A nanobody against the endoribonuclease YbeY

A tyrosine on one of the target's helices, offering both an aromatic face and a hydroxyl, was the landmark of this binding site. Around it lay histidines, hydrophobic side chains and exposed loop backbone. The target was endoribonuclease YbeY from the Parcubacteria group, possibly one domain of the full protein, and the binder was a nanobody.

Target sequence: MIGVNNFTRSKVNSVEMKRQILKILKILKITKYHYLDVVFVTPKKISELHKKYLDKSGPTTVISVESGKSFRVGNSSGLGEIYLCPAEIKKSGLPNEYFLIHAILHLVGFDHKTEKQASKMLAKEKEICANIGI

Starting nanobody: QVQLQESGGGLVQAGGSLRLSCAASGTLIGIYGTGWYRQAPGKERELVAGIDIFGRTTYADSVKSRFTISRDNAKNTVYLQMNSLKPEDTAVYYCAAIIYKDGFEYYWGQGTQVTVSS

Predicted structure:
Amino acid sequence: MIGVNNFTRSKVNSVEMKRQILKILKILKITKYHYLDVVFVTPKKISELHKKYLDKSGPTTVISVESGKSFRVGNSSGLGEIYLCPAEIKKSGLPNEYFLIHAILHLVGFDHKTEKQASKMLAKEKEICANIGI
Amino acid sequence: QVQLQESGGGLVQAGGSLRLSCAASGTLIGIYGTGWYRQAPGKERELVAGIDIFGRTTYADSVKSRFTISRDNAKNTVYLQMNSLKPEDTAVYYCAAIIYKDGFEYYWGQGTQVTVSS
């Protein structure tokens, strides 16, 4: 189950985004049914989440929350939640889809704390971007 | 931590050109994009141009077709070629690296002044 909810004034094509998420999960070989919620939020809301989950002040572009730390009841078997802030993403000069791909990769276990991890994650990001045409 | 050093600012007449450089050193792990931002007195800092790890570029509408962002990976340097400069381009220009750690964070250079006289 893929949820896309927009609590901002920015335009979001939720049908296309769900389609893109399904393509990404297929590339990642996610074969079991999973819950994933993508929520577009304001700078104020993502700042609250930034402090809550990361103990940091101010807005950010994206926050991913693994299953078990979700605000949603009954999401115990899902991938988790992704919070995107369109206003902050616009300031970055990077496309929304990139932040979405990056967050999904983190939820499925990729990381970039070491050079080996970063290299693997970058390669997967490039593969996904090429396959979905961004 | 990544360290960013801007250079190439200065005084130029309207219609002129400048090339800004942003040299990156230190730890480069986790850099997902580099951008040029500017801040005029009394205004918010705004994105001018960005380039991501795949080489894709983004431009503010106000500078599109006049400014070009590029990257030299061998030198870990990002450039901003600014042509057809206008007085309204006057600002402090900052380079920023976009880094993913526990969220996307910005690491800023110290800035370089660009002044366009009429």

All structures and binding effects described here were computed, and none was measured. Residues are numbered sequentially along each chain, without an antibody numbering scheme. Every trial modified the current lead, initially the starting nanobody, and was judged against it. Substitutions always refer to the nanobody, whose binding loops are CDR1, CDR2 and CDR3.

Trial 1 changed arginine 56 to methionine in CDR2 and aspartate 102 to tyrosine in CDR3, and computed binding went down sharply. Arg56 had packed against target Ile134 and hydrogen-bonded to its backbone, while Asp102 only grazed target Leu54 and Lys56. Methionine cannot donate that hydrogen bond, a plausible cost, but no reliable complex emerged to separate the two effects.

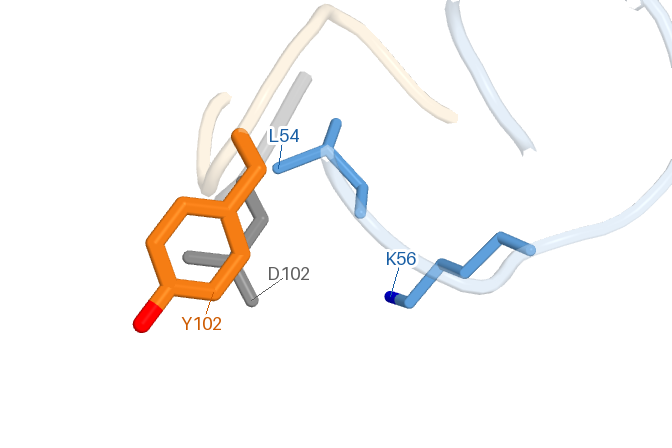
Aspartate 102 to tyrosine near target Leu54 and Lys56, with the old side chain gray, the new one orange and target residues blue. Here and below, any dashes link polar atoms that lie close in one sampled model; a bond that most other predictions lack is treated as absent in the text.

Trial 2 combined phenylalanine 54 to isoleucine in CDR2 with isoleucine 98 to glycine and aspartate 102 to glutamate in CDR3. It came out behind in the prediction, with its placement uncertain. Phe54 had rested on target Tyr98, Lys126 and Cys129, and Ile98 on target Ser92 and Leu94. Glycine removes a side chain altogether, so lost packing may have contributed.

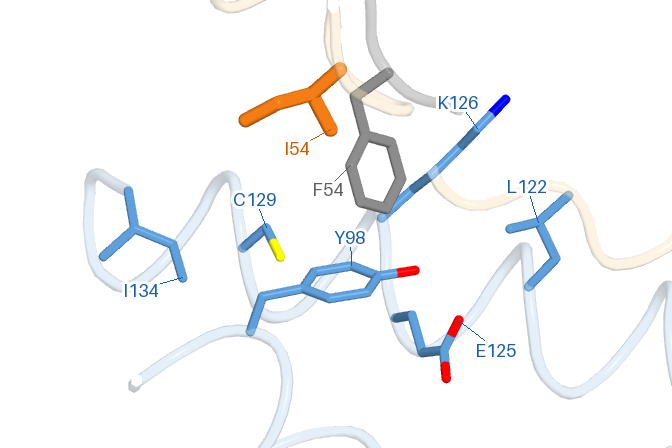
Phenylalanine 54 to isoleucine, with target Tyr98, Lys126 and Cys129.

In trial 3, phenylalanine 104 to glutamine in CDR3 was computed to be unfavorable. The ring had lain against target Val62, Phe99 and His102, a largely hydrophobic patch. Glutamine perhaps surrendered that packing without finding a polar partner, although the complex was too uncertain to tell.

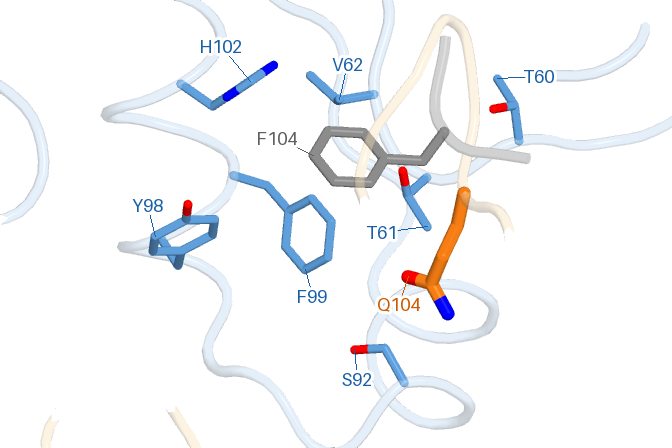
Phenylalanine 104 to glutamine, with target Val62, Phe99 and His102.

Trial 4 introduced isoleucine 29 to lysine in CDR1, phenylalanine 54 to tyrosine and phenylalanine 104 to histidine, and was predicted to be damaging. Ile29 had packed against target Glu115, but offering that acid a positive charge did not rescue the combination. All three packing residues became more polar, and without a dependable structure none could be singled out.

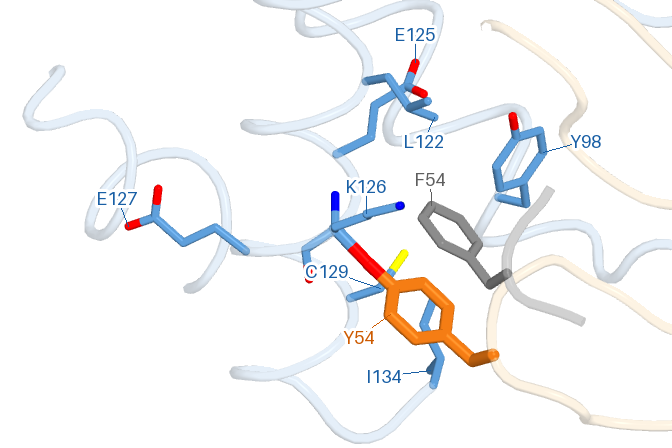
Phenylalanine 54 to tyrosine, with target Tyr98, Lys126 and Cys129.

Tyrosine 100 to valine in CDR3, trial 5, was predicted to be tolerated, though it was not adopted. The tyrosine had touched target His102, His106 and His112; valine retained His102 and His112. The large ring and its hydroxyl apparently added little that a compact hydrophobic group could not supply.

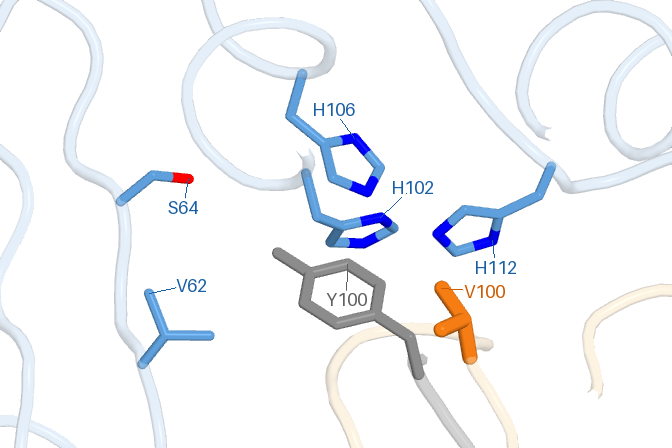
Tyrosine 100 to valine, with target His102, His106 and His112.

Trial 6 changed glutamate 105 to tryptophan in CDR3, and computed binding fell steeply. The glutamate had formed a salt bridge with target Lys56. A bulky, neutral ring cannot make that pairing and might also disturb the loop, but no trustworthy arrangement of the two proteins was obtained.

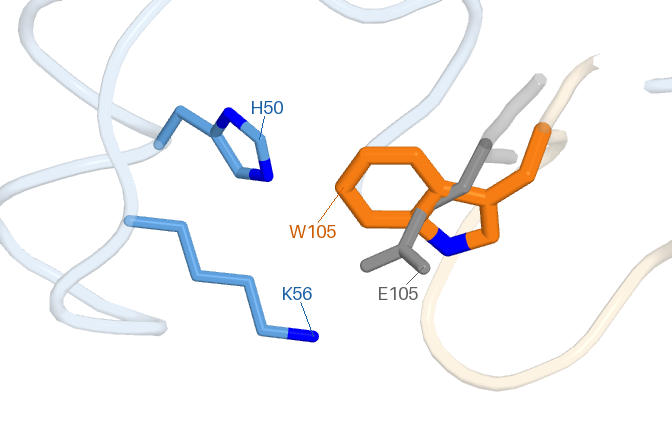
Glutamate 105 to tryptophan, with target His50 and Lys56.

Trial 7 paired threonine 58 to asparagine in CDR2 with tyrosine 100 to valine, leaving computed binding about level and the current lead in place. Asn58 only brushed target Gly93, losing the threonine's hydrogen bond to that backbone. Val100 packed against target Phe99 and His102 and bonded to the histidine through its own backbone. Since valine alone had been neutral, the Gly93 bond seemed dispensable.

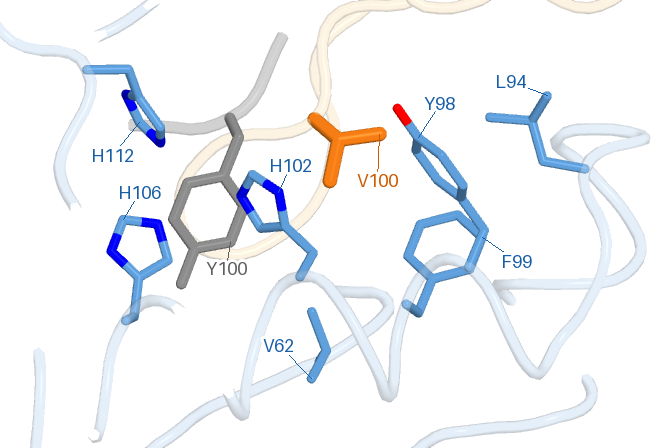
Tyrosine 100 to valine, with target Phe99, His102, His106 and His112.

In trial 8, isoleucine 53 to phenylalanine in CDR2 was computed to be favorable and gave a new lead. Isoleucine had reached only target Tyr98, whereas the ring also covered target Leu122 and Lys126. Next door, the nanobody's Asp52 gained packing and a hydrogen bond with that tyrosine. The broader side chain probably filled unused space over the leucine and the lysine's hydrocarbon stem.

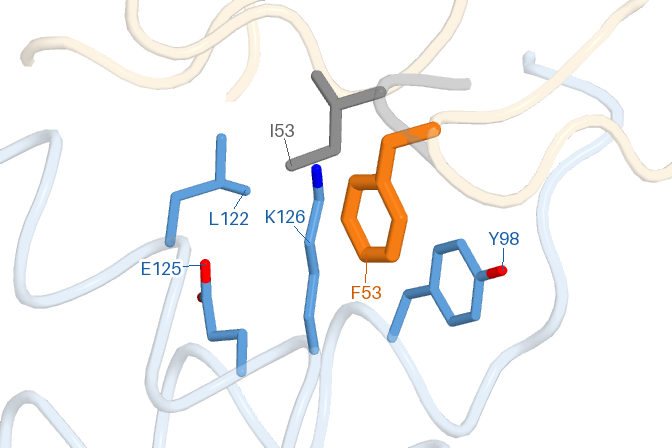
Isoleucine 53 to phenylalanine, with target Tyr98, Leu122 and Lys126.

Trial 9 made two substitutions, tyrosine 32 to phenylalanine in CDR1 and threonine 58 to serine, and came out far behind in the prediction. In the current lead, Tyr32 hydrogen-bonded to target His102 and Glu125. Phenylalanine packed against target Tyr98 and His102 but made neither bond, and Ser58 lost the bond to target Gly93. Given trial 7, the likelier cost was removing the hydroxyl at position 32 with too little in return.

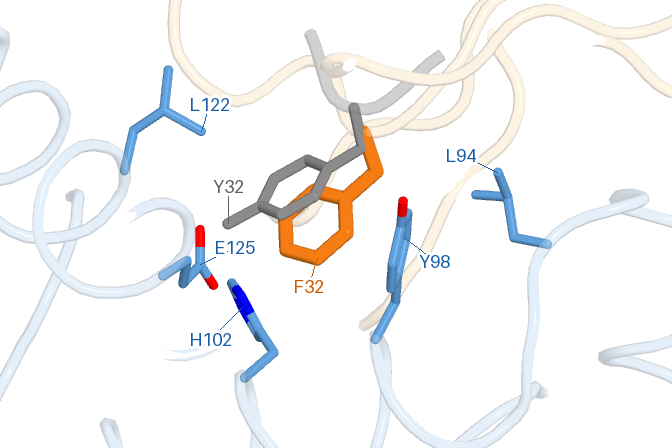
Tyrosine 32 to phenylalanine, with target Tyr98, His102 and Glu125.

Trial 10 brought together tyrosine 32 to arginine, arginine 56 to asparagine and threonine 58 to methionine, and was predicted to be severely damaging. The original residues had hydrogen-bonded to target His102 and Glu125, Ile134, and Gly93, respectively. Disturbing them all at once may have removed too much support, though the variant could not be positioned with confidence.

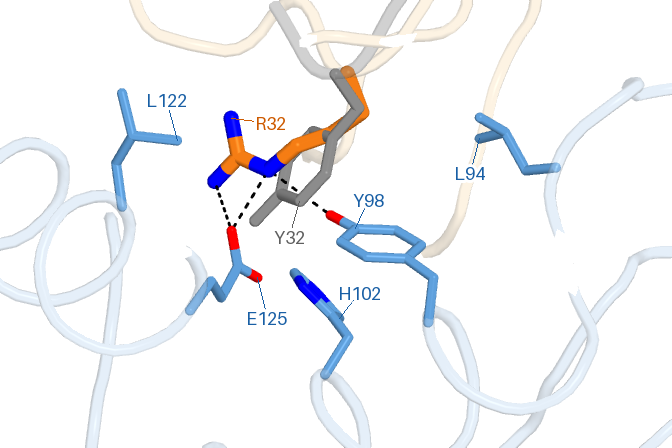
Tyrosine 32 to arginine, with target His102, Leu122 and Glu125.

Trial 11 joined tyrosine 100 to valine with phenylalanine 104 to serine. Computed binding went up, and both were carried forward. Serine gave up the ring's hydrophobic contacts and instead hydrogen-bonded to target Thr61 through both side chain and backbone. Val100 settled against target Phe99 and His102, and the nanobody's Lys101 gained contacts with target His102 and His112. Serine may have been small enough to bring the loop close to Thr61, unlike glutamine, but it was never tested without the valine.

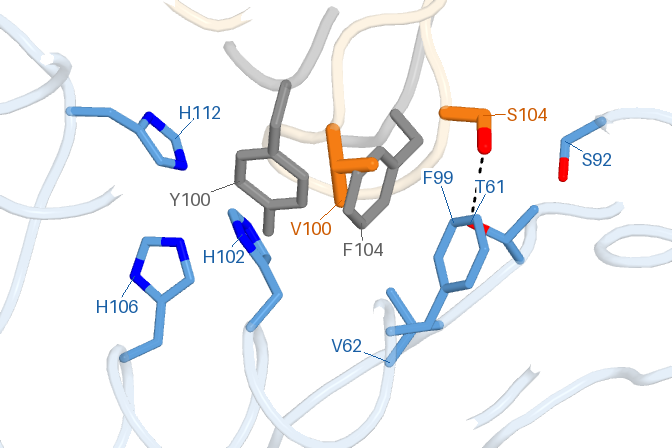
Tyrosine 100 to valine and phenylalanine 104 to serine, with target Thr61, Phe99 and His102.

Trial 12 combined phenylalanine 54 to leucine, isoleucine 98 to leucine and, in CDR3, glycine 103 to serine. The set was predicted to be advantageous and became the current lead. The nanobody's Leu54 kept target Lys126 and Cys129 and added Tyr98, while Leu98 traded target Ser92 for the more hydrophobic Phe99. Where glycine had made only glancing contact, Ser103 hydrogen-bonded to target His50 and packed against target Thr60. Any of these could have helped, despite the nanobody's Asp102 now lying near the like-charged target Asp111.

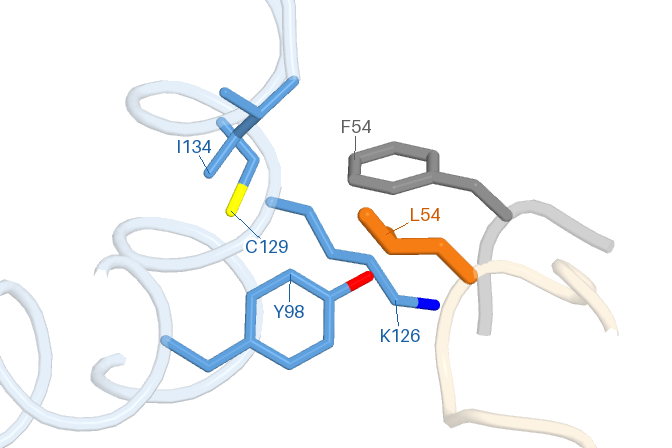
Phenylalanine 54 to leucine, with target Tyr98, Lys126 and Cys129.

In trial 13, tyrosine 32 to tryptophan and leucine 54 to asparagine were predicted to be tolerated together, and the current lead stayed. Tryptophan lost the hydrogen bonds to target His102 and Glu125 but spread across target Leu94, Tyr98, Phe99 and His102. Asn54 exchanged the leucine's packing for a hydrogen bond to target Tyr98. The wider ring and the new bond may have offset the losses.

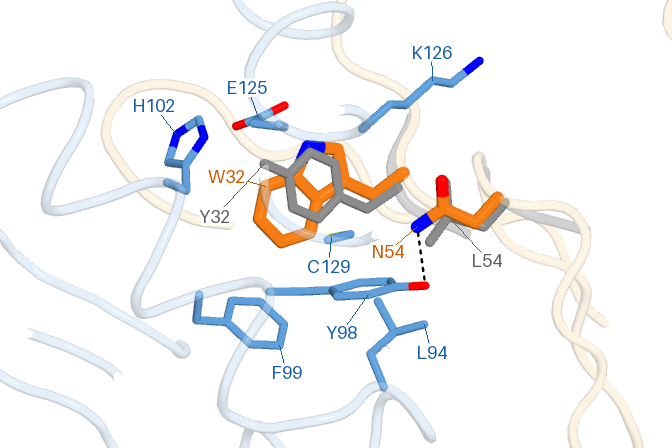
Tyrosine 32 to tryptophan and leucine 54 to asparagine, with target Leu94, Tyr98, Phe99 and His102.

Trial 14 changed aspartate 52 to arginine in CDR2, valine 100 to phenylalanine and aspartate 102 to glutamate, and was computed to be strongly unfavorable. Arg52 added packing against target Pro95 but lacked the aspartate's hydrogen bond to target Tyr98, and the nanobody's Arg56 lost its bond to target Ile134. Phe100 extended to target Val62, while Glu102 remained against target Leu54. The extra packing apparently failed to repay the lost polar contacts.

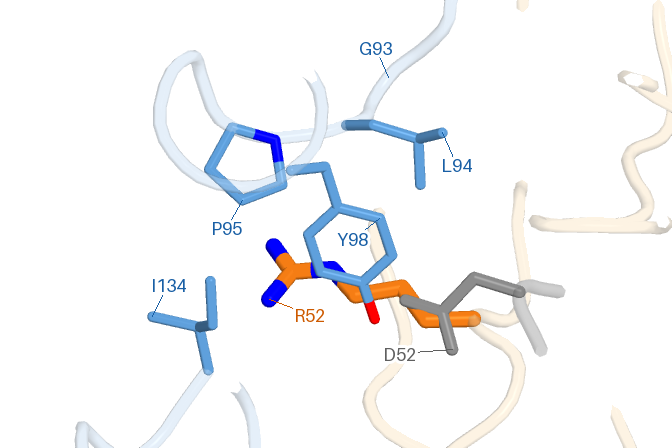
Aspartate 52 to arginine, with target Leu94, Pro95 and Tyr98.

Glutamate 105 to valine, trial 15, sent computed binding far down. Valine found no stable partner, and the nanobody shifted on the target, costing Tyr32 its contact with target Tyr98 and its bond to target His102. By this stage the glutamate scarcely reached target Lys56, so its direct contacts did not explain the penalty. It may have helped hold CDR3 in shape.

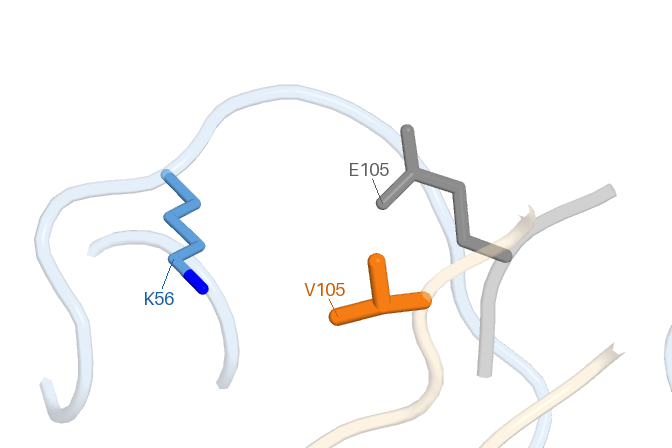
Glutamate 105 to valine, with target Lys56.

Trial 16 combined tyrosine 32 to histidine, threonine 58 to asparagine and, in CDR3, lysine 101 to arginine, and came out behind in the prediction. His32 hydrogen-bonded to target Tyr98 and Glu125 but no longer reached target His102. Asn58 lost the bond to target Gly93, while Arg101 added a backbone bond to target His112. The nanobody's Asp52 and Leu54 both lost hold of target Tyr98, suggesting that the smaller ring unsettled its neighborhood.

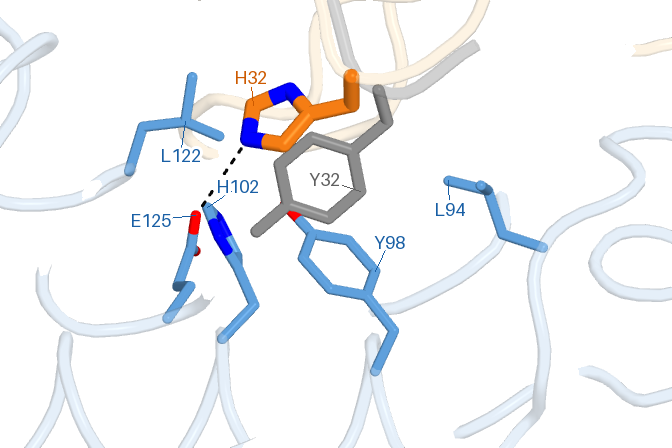
Tyrosine 32 to histidine, with target Tyr98, His102 and Glu125.

In trial 17, aspartate 52 to phenylalanine, arginine 56 to valine and valine 100 to methionine together lowered computed binding. Met100 preserved the packing against target Phe99 and His102. Phe52, however, kept target Leu94 but lost Tyr98, and Val56 made no lasting contact in place of the arginine's hold on target Ile134. The two CDR2 substitutions were therefore the more probable causes.

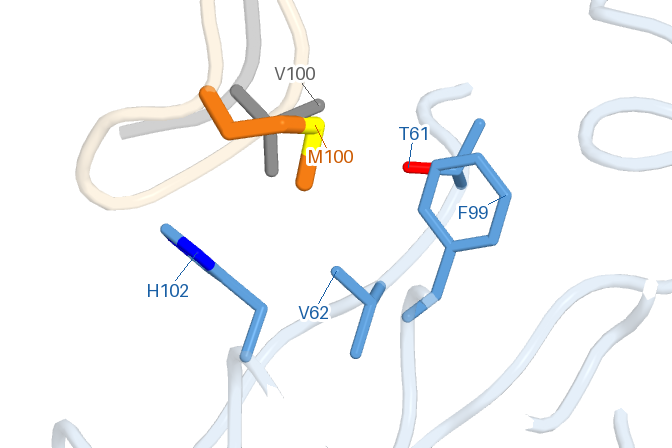
Valine 100 to methionine, with target Phe99 and His102.

Trial 18, threonine 58 to proline, left computed binding essentially unchanged and was not adopted. Proline only skimmed target Gly93 and made no hydrogen bond to it, again suggesting that this bond contributed little.

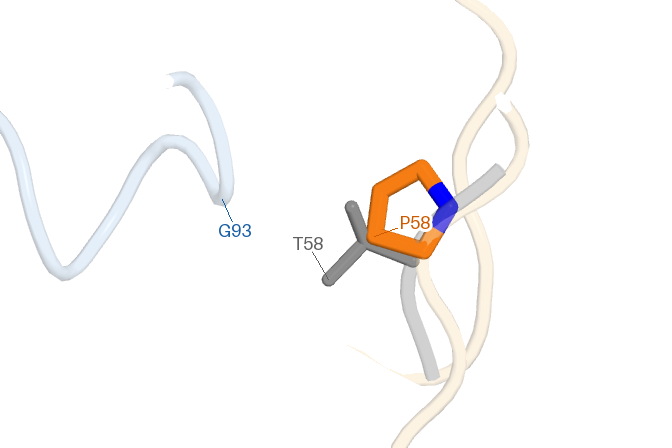
Threonine 58 to proline, with target Gly93.

The best design overall was the lead from trial 12, which came out far ahead of the start in the prediction and had a confidently modelled interface. It carried Phe53 and Leu54 in CDR2, and Leu98, Val100, Ser103 and Ser104 in CDR3.

Final nanobody: QVQLQESGGGLVQAGGSLRLSCAASGTLIGIYGTGWYRQAPGKERELVAGIDFLGRTTYADSVKSRFTISRDNAKNTVYLQMNSLKPEDTAVYYCAALIVKDSSEYYWGQGTQVTVSS

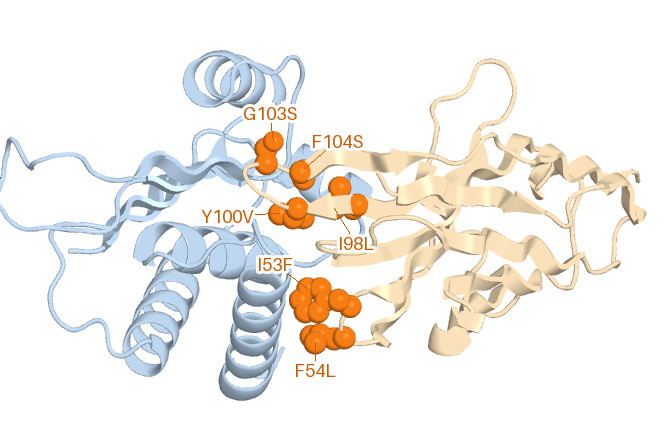
The final complex, with the target pale blue, the nanobody pale orange and side chains differing from the start as orange spheres.

Against this target, the predictions favored hydrophobic cover over the helical surface, edged with hydrogen bonds. Nanobody Phe53, the one gain isolated by a single substitution, and Leu54 covered the stretch from target Tyr98 to Leu122, Lys126 and Cys129. Leu98 and Val100 supplied aliphatic packing against target Phe99, and small hydroxyl side chains at 103 and 104 suited target His50, Thr60 and Thr61, although these arrived in combinations.

The predictions also favored keeping a large aromatic at nanobody position 32, either tyrosine bonded to target His102 and Glu125 or, alongside Asn54, tryptophan. Asp52 at target Tyr98 and Arg56 at target Ile134 appeared worth preserving, since every combination replacing either fell behind, whereas position 58 was permissive. The clearest things to avoid were glutamine at 104 and hydrophobic replacements for Glu105, which were predicted to weaken binding even when the glutamate hardly met the target.